# Substitutions in a nanobody designed against an antibiotic biosynthesis monooxygenase

The target was an antibiotic biosynthesis monooxygenase from Hyphomicrobiales, or possibly one domain of it.

Target sequence: MTEALEIVTFRLKPGKTAGFAAAFAAANEPVSDWLRRQPGFLSRHLAERGNSWIDVVRWQSREDAQAAAEKIMAEIGDYAAFQAIDPESIDMSHALVIASA

Starting nanobody, numbered sequentially rather than by an antibody scheme: QVQLVESGGGLVQAGGSLRLSCAASGITSNIQRMGWYRQAPGKERELVAGIILVLSYAYYADSVKGRFTISRDNAKNTVYLQMNSLKPEDTAVYYCAAKDPGSPTDDYWGQGTQVTVSS

Computed backbone of the complex, before any changes:
Amino acid sequence: MTEALEIVTFRLKPGKTAGFAAAFAAANEPVSDWLRRQPGFLSRHLAERGNSWIDVVRWQSREDAQAAAEKIMAEIGDYAAFQAIDPESIDMSHALVIASA
Amino acid sequence: QVQLVESGGGLVQAGGSLRLSCAASGITSNIQRMGWYRQAPGKERELVAGIILVLSYAYYADSVKGRFTISRDNAKNTVYLQMNSLKPEDTAVYYCAAKDPGSPTDDYWGQGTQVTVSS
């Protein structure tokens, strides 16, 4: 199988400022729990990048990434982590992994 | 090249409903999101509703929450805006937009469809 990366960048809503990174990390633990139960999930790295965030999830296949993406909002879209995100800022892409070390 | 075709606008009495449609055609494989914006005379264009296609994640302007619903046809790059409980303040030209990833300047826009809500 060819592994895939799912790369999401976003900003938080206005008013989510200083000191919020720890709260946002804690709010993301249930999201990580949900992801770990999805077929093909391998790993997740959620990182702060300046005024924005980058979330990289590795999947066993693009098909597994797509299947999770199609149901995540219906199943856990009301989780606090998603309520903090500015939806207009979300940029999501997938890439095939051709080499790993 | 993406072309967007809106339909469904018209004249309706306050409290009434309309359903707008926007069909995307051309090279559509890279469209990440679609949405509706509106512009009343003398005002700036504003977001009404949007949807991130792969996620089916809908979001709304505060002024329309609970009254308008955006949805998509899973088999097509077509989005709908169901507008209920319409108010005179909803009167505007409604534009469909589609966003292609990679650049904020790569938005595509329809020609607009007039919605007029009478008292």
């Amino acid at each position: 199988m060819t592994e895939a990366l799912e790369i999401v960048t976003f900003r938080l809503k206005p008013g989510k400022t200083a000191g919020f990174a720890a709260a946002f990390a804690a709010a993301n633990e249930p999201v990580s729990d949900w992801l770990r139960r999805q077929p093909g999930f391998l790993s997740r790295h959620l990182a702060e990048r300046g005024n924005s965030w980058i979330d990289v999830v590795r999947w066993q296949s693009r098909e597994d990434a797509q299947a999770a993406a199609e149901k995540i909002m219906a199943e856990i879209g009301d989780y606090a982590a998603f309520q903090a995100i500015d939806p207009e800022s979300i940029d999501m892409s997938h890439a095939l992994v051709i080499a790993s070390a | 090249q993406v072309q967007l075709v809106e339909s469904g606008g018209g004249l309706v009495q306050a409290g009434g409903s309309l359903r707008l449609s926007c069909a995307a055609s051309g090279i559509t494989s890279n469209i990440q999101r679609m949405g509706w914006y509106r512009q009343a005379p003398g005002k700036e264009r504003e977001l009404v509703a949007g949807i991130i296609l792969v996620l089916s994640y809908a979001y709304y302007a505060d002024s329309v929450k609970g009254r308008f619903t955006i949805s998509r046809d899973n088999a097509k790059n077509t989005v709908y805006l169901q507008m209920n409980s319409l108010k005179p303040e909803d009167t505007a030209v409604y534009y469909c937009a589609a966003k292609d990833p990679g650049s904020p300047t790569d938005d595509y826009w329809g020609q607009g469809t007039q919605v007029t809500v009478s008292s």

All structures, and all gains, losses and neutral effects, were computed rather than measured.

## Round 1: Asp106 to Arg

The first substitution reversed the charge of the binder's Asp106, a CDR3 residue with no lasting contact with the target. It was predicted to be tolerated, and the starting nanobody remained the best design so far. Arg106 made no stable contact either, so the position probably lay too far from the interface for its charge to matter.

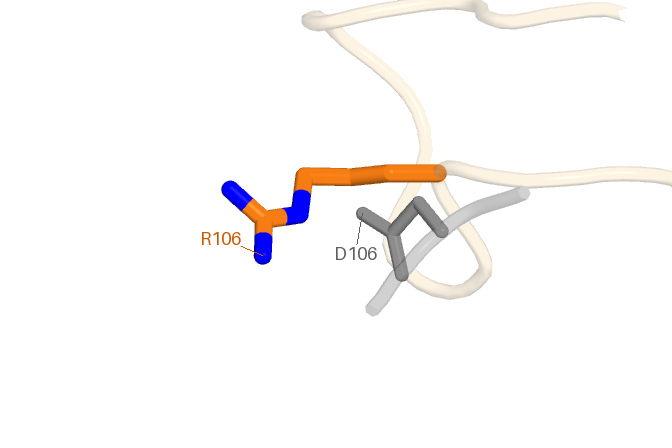
Asp106 to Arg, with no target residue near enough to draw; in the close-ups, old side chains are gray, new ones orange and target residues blue. Dashes in these pictures mark polar contacts in a single prediction; some don't hold up in repeat predictions, and the text doesn't count them.

## Round 2: Arg33 to Gly and Leu55 to Val

Arg33 in CDR1 lay against the target's Glu88 and hydrogen-bonded to the backbone of Pro87, Glu88 and Ile90, while Leu55 in CDR2 rested on the target's Ala69 and Met92. With Gly and Val in their places, the design was far less likely to bind, by the model, and was discarded. No reliable complex emerged. Glycine has no side chain to reach those backbone groups, and valine is shorter than leucine, so either could have contributed.

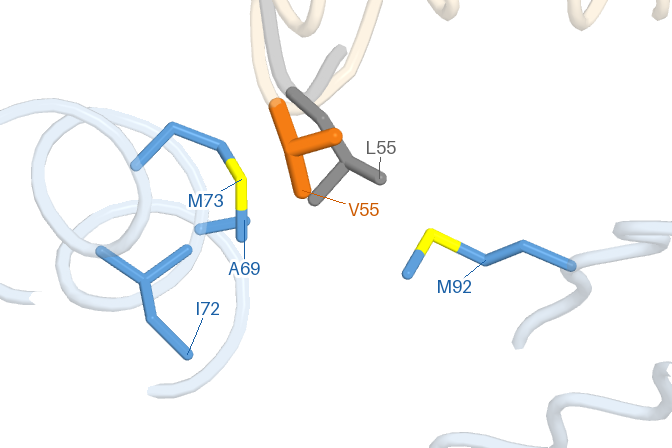
Leu55 to Val, with the target's Ala69, Ile72, Met73 and Met92.

## Round 3: Val54 to Asn and Tyr59 to Thr

Both substitutions fell in CDR2, where Val54 grazed the target's Gln66, Ala69, Glu70 and Met92, and Tyr59 leaned on its Pro87 and Glu88. The pair was predicted to be severely damaging and was dropped. The nanobody could not be placed with any certainty. Losing a broad aromatic ring beside Pro87 was a plausible cause, although a polar amide near Ala69 and Met92 may also have been unfavorable.

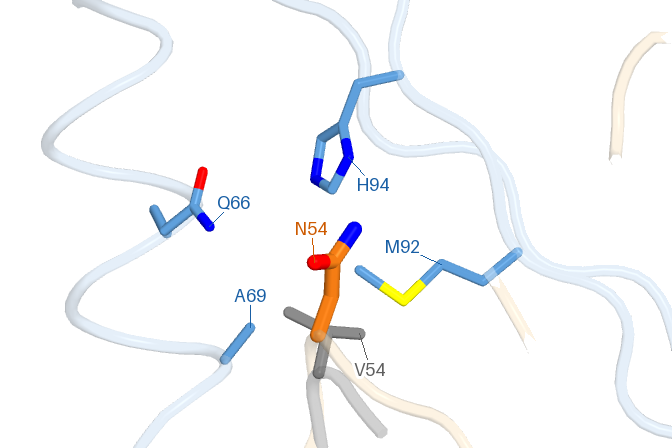
Val54 to Asn, with the target's Gln66, Ala69, Met92 and His94.

## Round 4: Arg33 to Trp and Pro101 to His

Here Trp replaced the arginine that bonded to the target's backbone around Glu88, and His replaced Pro101, a CDR3 residue that only brushed the target's Asp91. A large reduction in affinity was expected, and neither was kept. The binding arrangement was too uncertain to interpret. Tryptophan offers bulk but lacks arginine's charge and array of hydrogen-bond donors, a likely shortcoming here, though His101 could have shared responsibility.

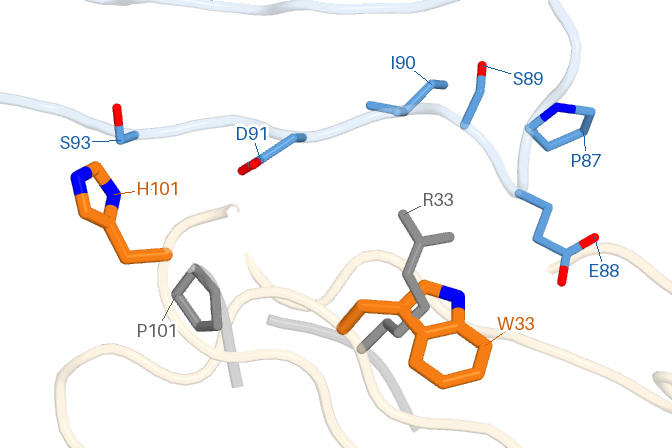
Arg33 to Trp and Pro101 to His, with the target's Pro87 through Asp91 and Ser93.

## Round 5: Tyr57 to Met and Tyr59 to Arg

Two CDR2 tyrosines were exchanged together: Tyr57, which sat against the target's Met73, Pro87 and Ile90, and Tyr59, which covered Pro87 and Glu88. By the model, the variant was much less likely to bind, so the starting design stood. No dependable structure of the complex was obtained. Flexible chains may have been poor replacements for flat rings around Pro87, even though arginine could in principle pair with Glu88.

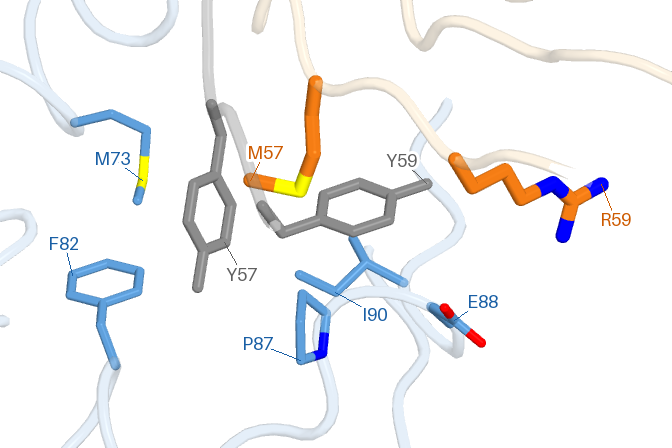
Tyr57 to Met and Tyr59 to Arg, with the target's Met73, Phe82, Pro87, Glu88 and Ile90.

## Round 6: Ile52 to Val and Pro101 to Arg

Ile52 in CDR2, which contacted the target's Ile90, was shortened to Val, and Pro101, at the margin of the target's Asp91, became Arg. The combination was predicted to be tolerated but offered no advantage and was not adopted. Val52 still met Ile90, and Arg101 reached the target's Ser93, while the binder's Arg33 lost its bond to the Pro87 backbone. A smaller aliphatic residue apparently sufficed at position 52.

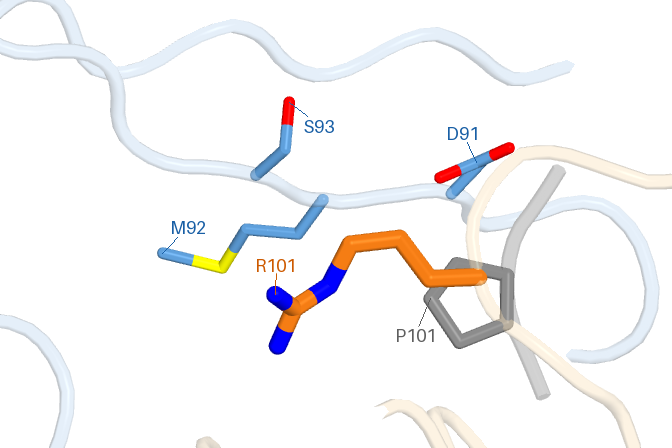
Pro101 to Arg, with the target's Asp91, Met92 and Ser93.

## Round 7: Ser29 to Glu and Val54 to Ala

Ser29 in CDR1 had no persistent partner, and Val54 only skimmed the target's Gln66, Ala69, Glu70 and Met92. Changing them to Glu and Ala was expected to leave affinity about the same, and the best design so far was unchanged. Glu29 found no partner, and Ala54 stayed loosely beside Ala69, Glu70 and Met92. Neither original side chain seemed to contribute much.

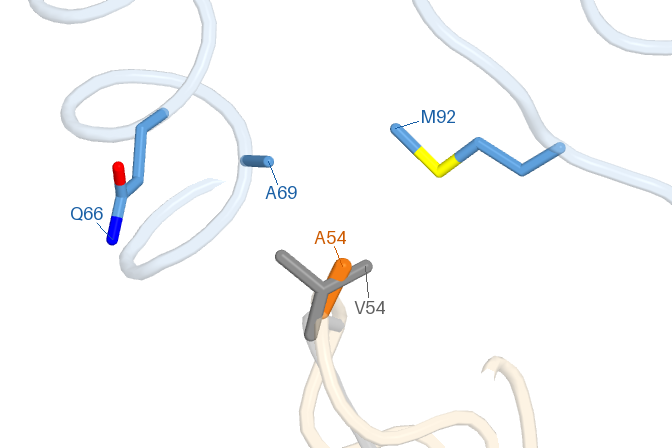
Val54 to Ala, with the target's Gln66, Ala69 and Met92.

## Round 8: Val54 to Ala and Ser56 to Arg

The lightly engaged Val54 again became Ala, this time alongside Arg in place of Ser56, a CDR2 residue with no regular target contact. This pair was predicted to be advantageous, and both substitutions entered the best design so far. Ala54 remained peripheral, whereas Arg56 lay along the target's Glu70 and formed a salt bridge with it. Since Ala54 had brought no gain in round 7, the long, positive side chain was the likelier source of the benefit, although it was never tested alone.

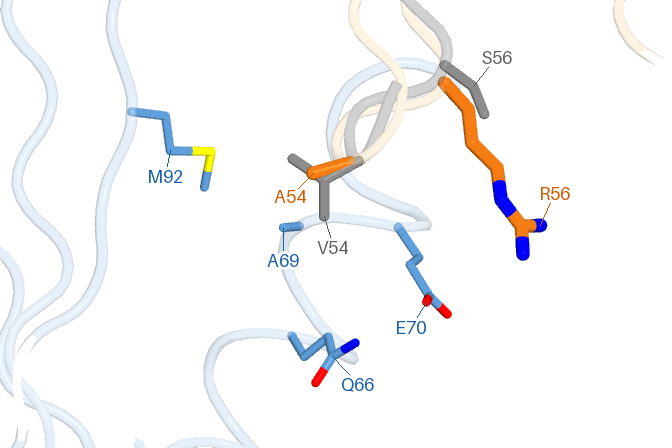
Val54 to Ala and Ser56 to Arg, with the target's Gln66, Ala69, Glu70 and Met92.

## Round 9: Ala54 to Leu and Tyr59 to His

Ala54, at the fringe of the target's Ala69, Glu70 and Met92, was enlarged to Leu, and Tyr59, over Pro87 and Glu88, became His. The substitutions were expected to reduce affinity and were set aside. Leu54 engaged the target's Met92, Ser93 and His94, and His59 kept the tyrosine's partners. However, the binder's Tyr57 came away from Pro87 and Ile90, and its framework Tyr37 lost a hydrogen bond to Glu88. Extra bulk at 54 or a smaller ring at 59 may have shifted the nanobody, trading central contacts for peripheral ones.

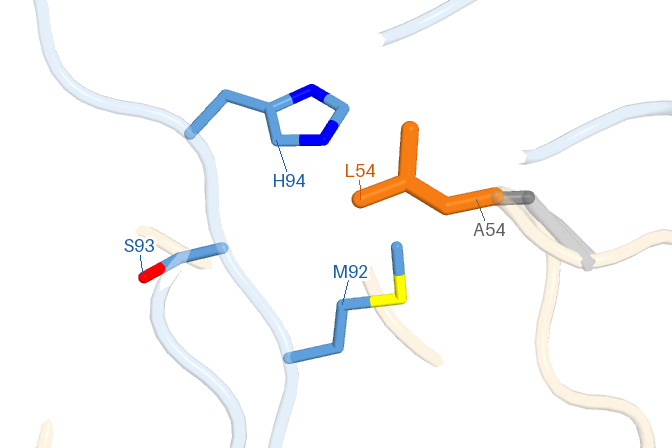
Ala54 to Leu, with the target's Met92, Ser93 and His94.

## Round 10: Gln32 to Leu

Gln32 in CDR1 hydrogen-bonded to the target's Asp91 and to the backbone of Met92. With Leu there, the nanobody was more likely to bind, by the model, and became the best design so far. Leu32 settled against both residues. Elsewhere in the binder, Ala54 closed onto Met92, Tyr59 gained a hydrogen bond to Glu88, and the Gly102 backbone gained one to Asp91. A better overall fit probably outweighed the glutamine's bonds, which may have been worth little in competition with water.

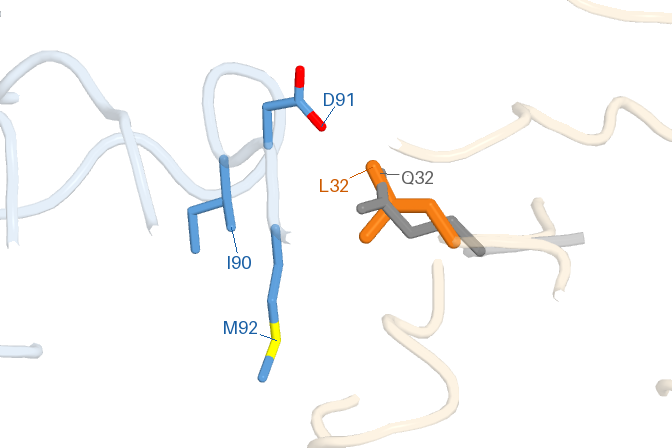
Gln32 to Leu, with the target's Ile90, Asp91 and Met92.

## Round 11: Leu55 to Tyr

Leu55, in contact with the target's Ala69 and Met92, was replaced by the larger Tyr. The predicted effect was neutral, and Leu was retained. Tyr55 kept both partners and extended to the target's Glu6, forming a hydrogen bond. Meanwhile the binder's Ala54 left Met92, and Arg56 parted from Glu70, losing the salt bridge. The gains and losses appeared to cancel.

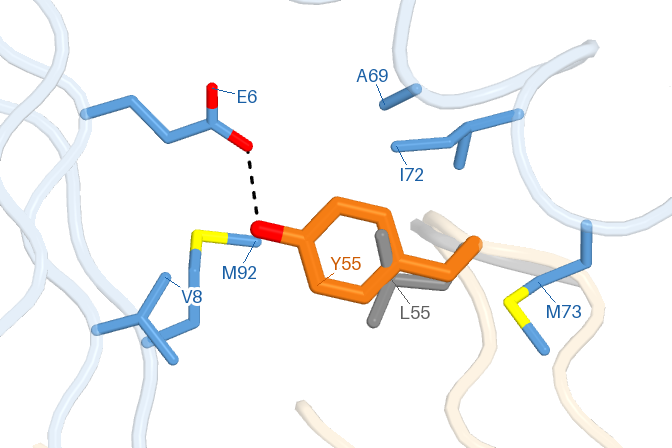
Leu55 to Tyr, with the target's Glu6, Val8, Ala69, Ile72, Met73 and Met92.

## Round 12: Tyr57 to Phe and Tyr59 to Arg

Tyr57, against the target's Met73, Pro87 and Ile90, became Phe, while Tyr59, which now hydrogen-bonded to Glu88 as well as covering it and Pro87, became Arg. The pair was predicted to be highly damaging and was rejected. Phe57 held Met73 and Ile90 but not Pro87, and Arg59 scarcely reached Glu88. The binder's Leu32 and Tyr37 also lost their contacts, although its Arg72 gained a salt bridge with Glu70. Every variant lacking Tyr59 had fared worse, suggesting that this residue helped seat the nanobody, but each had also carried a second substitution.

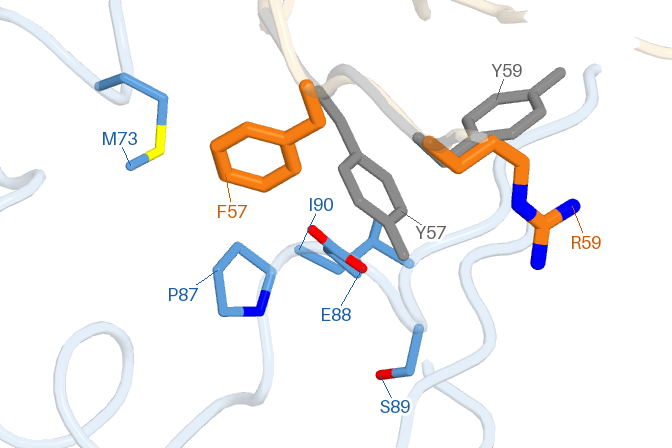
Tyr57 to Phe and Tyr59 to Arg, with the old binder superimposed on the new pose beside the target's Met73 and Pro87 through Ile90.

## Round 13: Leu32 to Gly and Ile52 to Thr

Leu32, which lay on the target's Asp91 and Met92, was reduced to Gly, and Ile52, next to the target's Ile90, became the more polar Thr. Affinity was expected to fall sharply, and the variant was abandoned. Gly32 made no sustained contact, while Thr52 still touched Ile90. The binder's Arg33 and Arg72 formed salt bridges with Asp91 and Glu70, respectively, and Pro101 moved against Asp91, but Arg33 lost its bond to Pro87, Tyr37 its bond to Glu88, and Arg56 its packing against Glu70. The new charge pairs apparently could not compensate for reduced nonpolar surface.

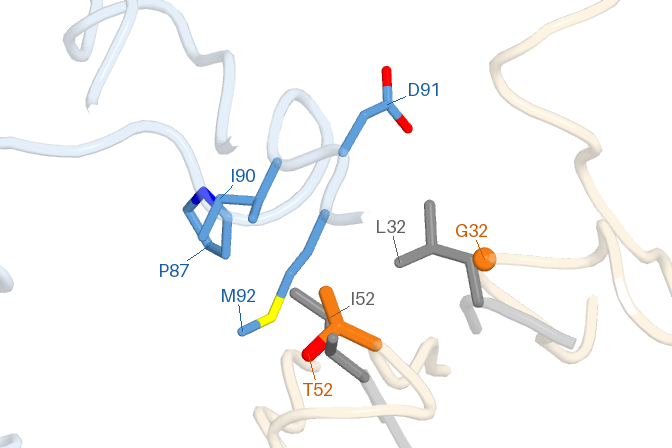
Leu32 to Gly and Ile52 to Thr, with the target's Pro87, Ile90, Asp91 and Met92.

## Round 14: Leu32 to Lys and Ile52 to Leu

The same binder residues, Leu32 over Asp91 and Met92 and Ile52 beside Ile90, were changed to Lys and Leu. By the model, this design was about as likely to bind as the best so far, which it did not replace. Lys32 hydrogen-bonded to the Met92 backbone, and Leu52 preserved the Ile90 contact. The binder's Pro101 came against Asp91, while Ala54 and Gly102 lost their contacts. Position 32 thus seemed not to require a hydrophobic residue, although the contacts did not explain why this pair matched Leu when the earlier Gln had not.

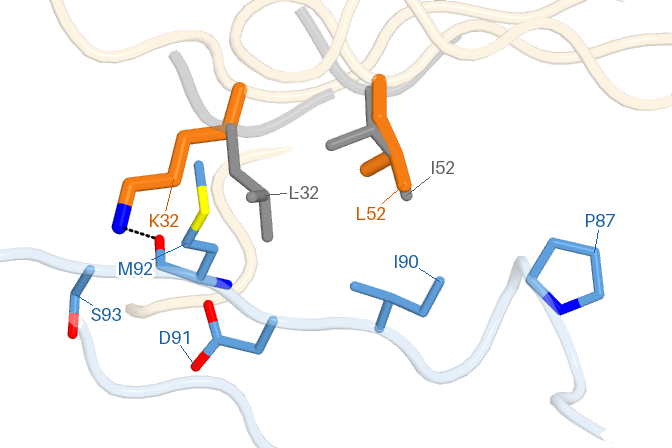
Leu32 to Lys and Ile52 to Leu, with the target's Pro87 and Ile90 through Ser93.

## Round 15: Tyr57 to Trp and Pro104 to Ala

Tyr57, whose partners were the target's Met73, Pro87 and Ile90, was enlarged to Trp, and Pro104, a CDR3 residue with no consistent target contact, became Ala. Together they were expected to enhance affinity, giving a new best design so far. Trp57 kept the earlier partners and also reached Phe82 and Ile85, whereas Ala104 stayed clear of the target. The binder's Ile52 gained contact with Pro87, and Arg33 exchanged its bond to the Pro87 backbone for a salt bridge with Glu88. The indole plausibly filled the hydrophobic patch more completely, although an indirect effect of Ala104 could not be excluded.

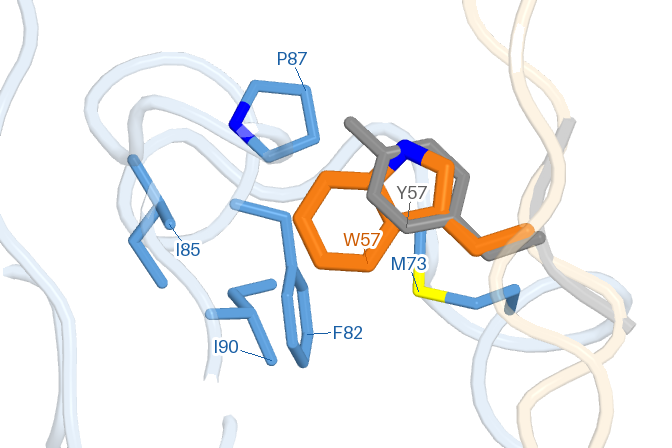
Tyr57 to Trp, with the target's Met73, Phe82, Ile85, Pro87 and Ile90.

## Round 16: Trp57 to Leu

Trp57, spanning the target's Met73, Phe82, Ile85, Pro87 and Ile90, was replaced by Leu. The substitution was predicted to be damaging, so Trp stayed. Leu57 touched only Met73. The binder's Arg33 regained its Pro87 backbone bond but lost the Glu88 salt bridge, Tyr37 lost its bond to Glu88, and Ile52 left Pro87. Hydrophobicity alone seemed insufficient, as the patch appeared to need a broad ring that also steadied neighboring contacts.

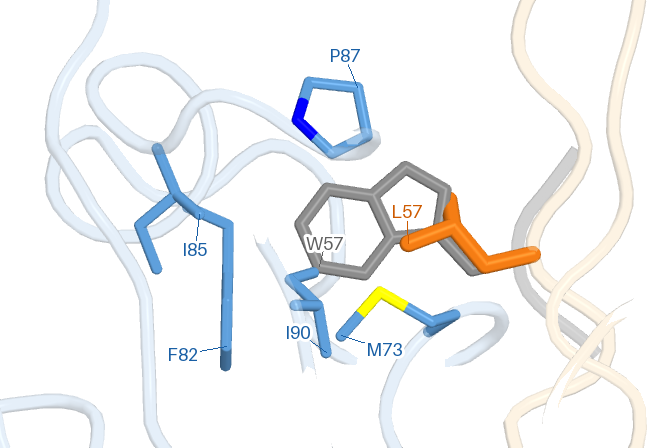
Trp57 to Leu, with the target's Met73, Phe82, Ile85, Pro87 and Ile90.

## The final design and the preferences of the target

The best design overall came from round 15 and carried Gln32 to Leu, Val54 to Ala, Ser56 to Arg, Tyr57 to Trp and Pro104 to Ala. By the model, it was far more likely to bind than the starting nanobody, and its interface was predicted with confidence.

Final sequence: QVQLVESGGGLVQAGGSLRLSCAASGITSNILRMGWYRQAPGKERELVAGIILALRWAYYADSVKGRFTISRDNAKNTVYLQMNSLKPEDTAVYYCAAKDPGSATDDYWGQGTQVTVSS

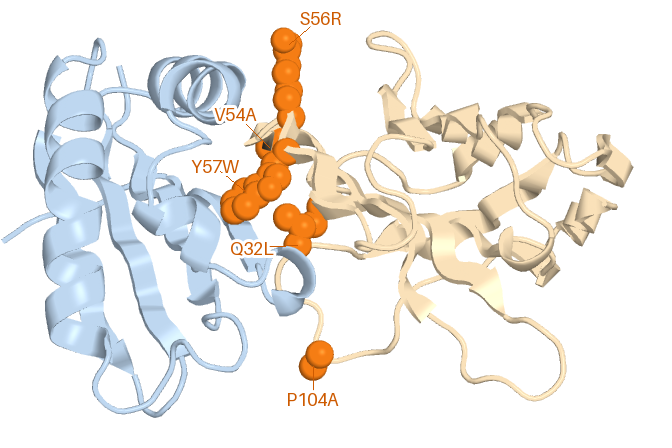
The final complex, with the target in pale blue, the binder in pale orange and side chains that differ from the start as orange spheres.

The predictions favored a large aromatic residue, best Trp, at binder position 57, over the target's hydrophobic patch of Met73, Phe82, Ile85, Pro87 and Ile90. Beside it, they favored an aliphatic residue at 52 against Ile90. Around the target's Glu88, the preferred designs kept Arg33, for its charge and backbone hydrogen bonds, along with Tyr59 and the framework residues Tyr37 and Leu47. Near Met92, they had Leu at 32, a small residue at 54 and Leu at 55, with Lys32 and Tyr55 appearing in tolerated variants. Arg56 complemented the target's Glu70, while positions 29 and 106 seemed indifferent to the charges tried.

The predictions argued against shrinking Trp57 to Leu and, on evidence from paired substitutions, against replacing Arg33 or Tyr59, removing the side chain at 32, or placing Asn or Leu at 54. New contacts and salt bridges were not favored when they came at the expense of the fit along the target's Pro87 to Met92.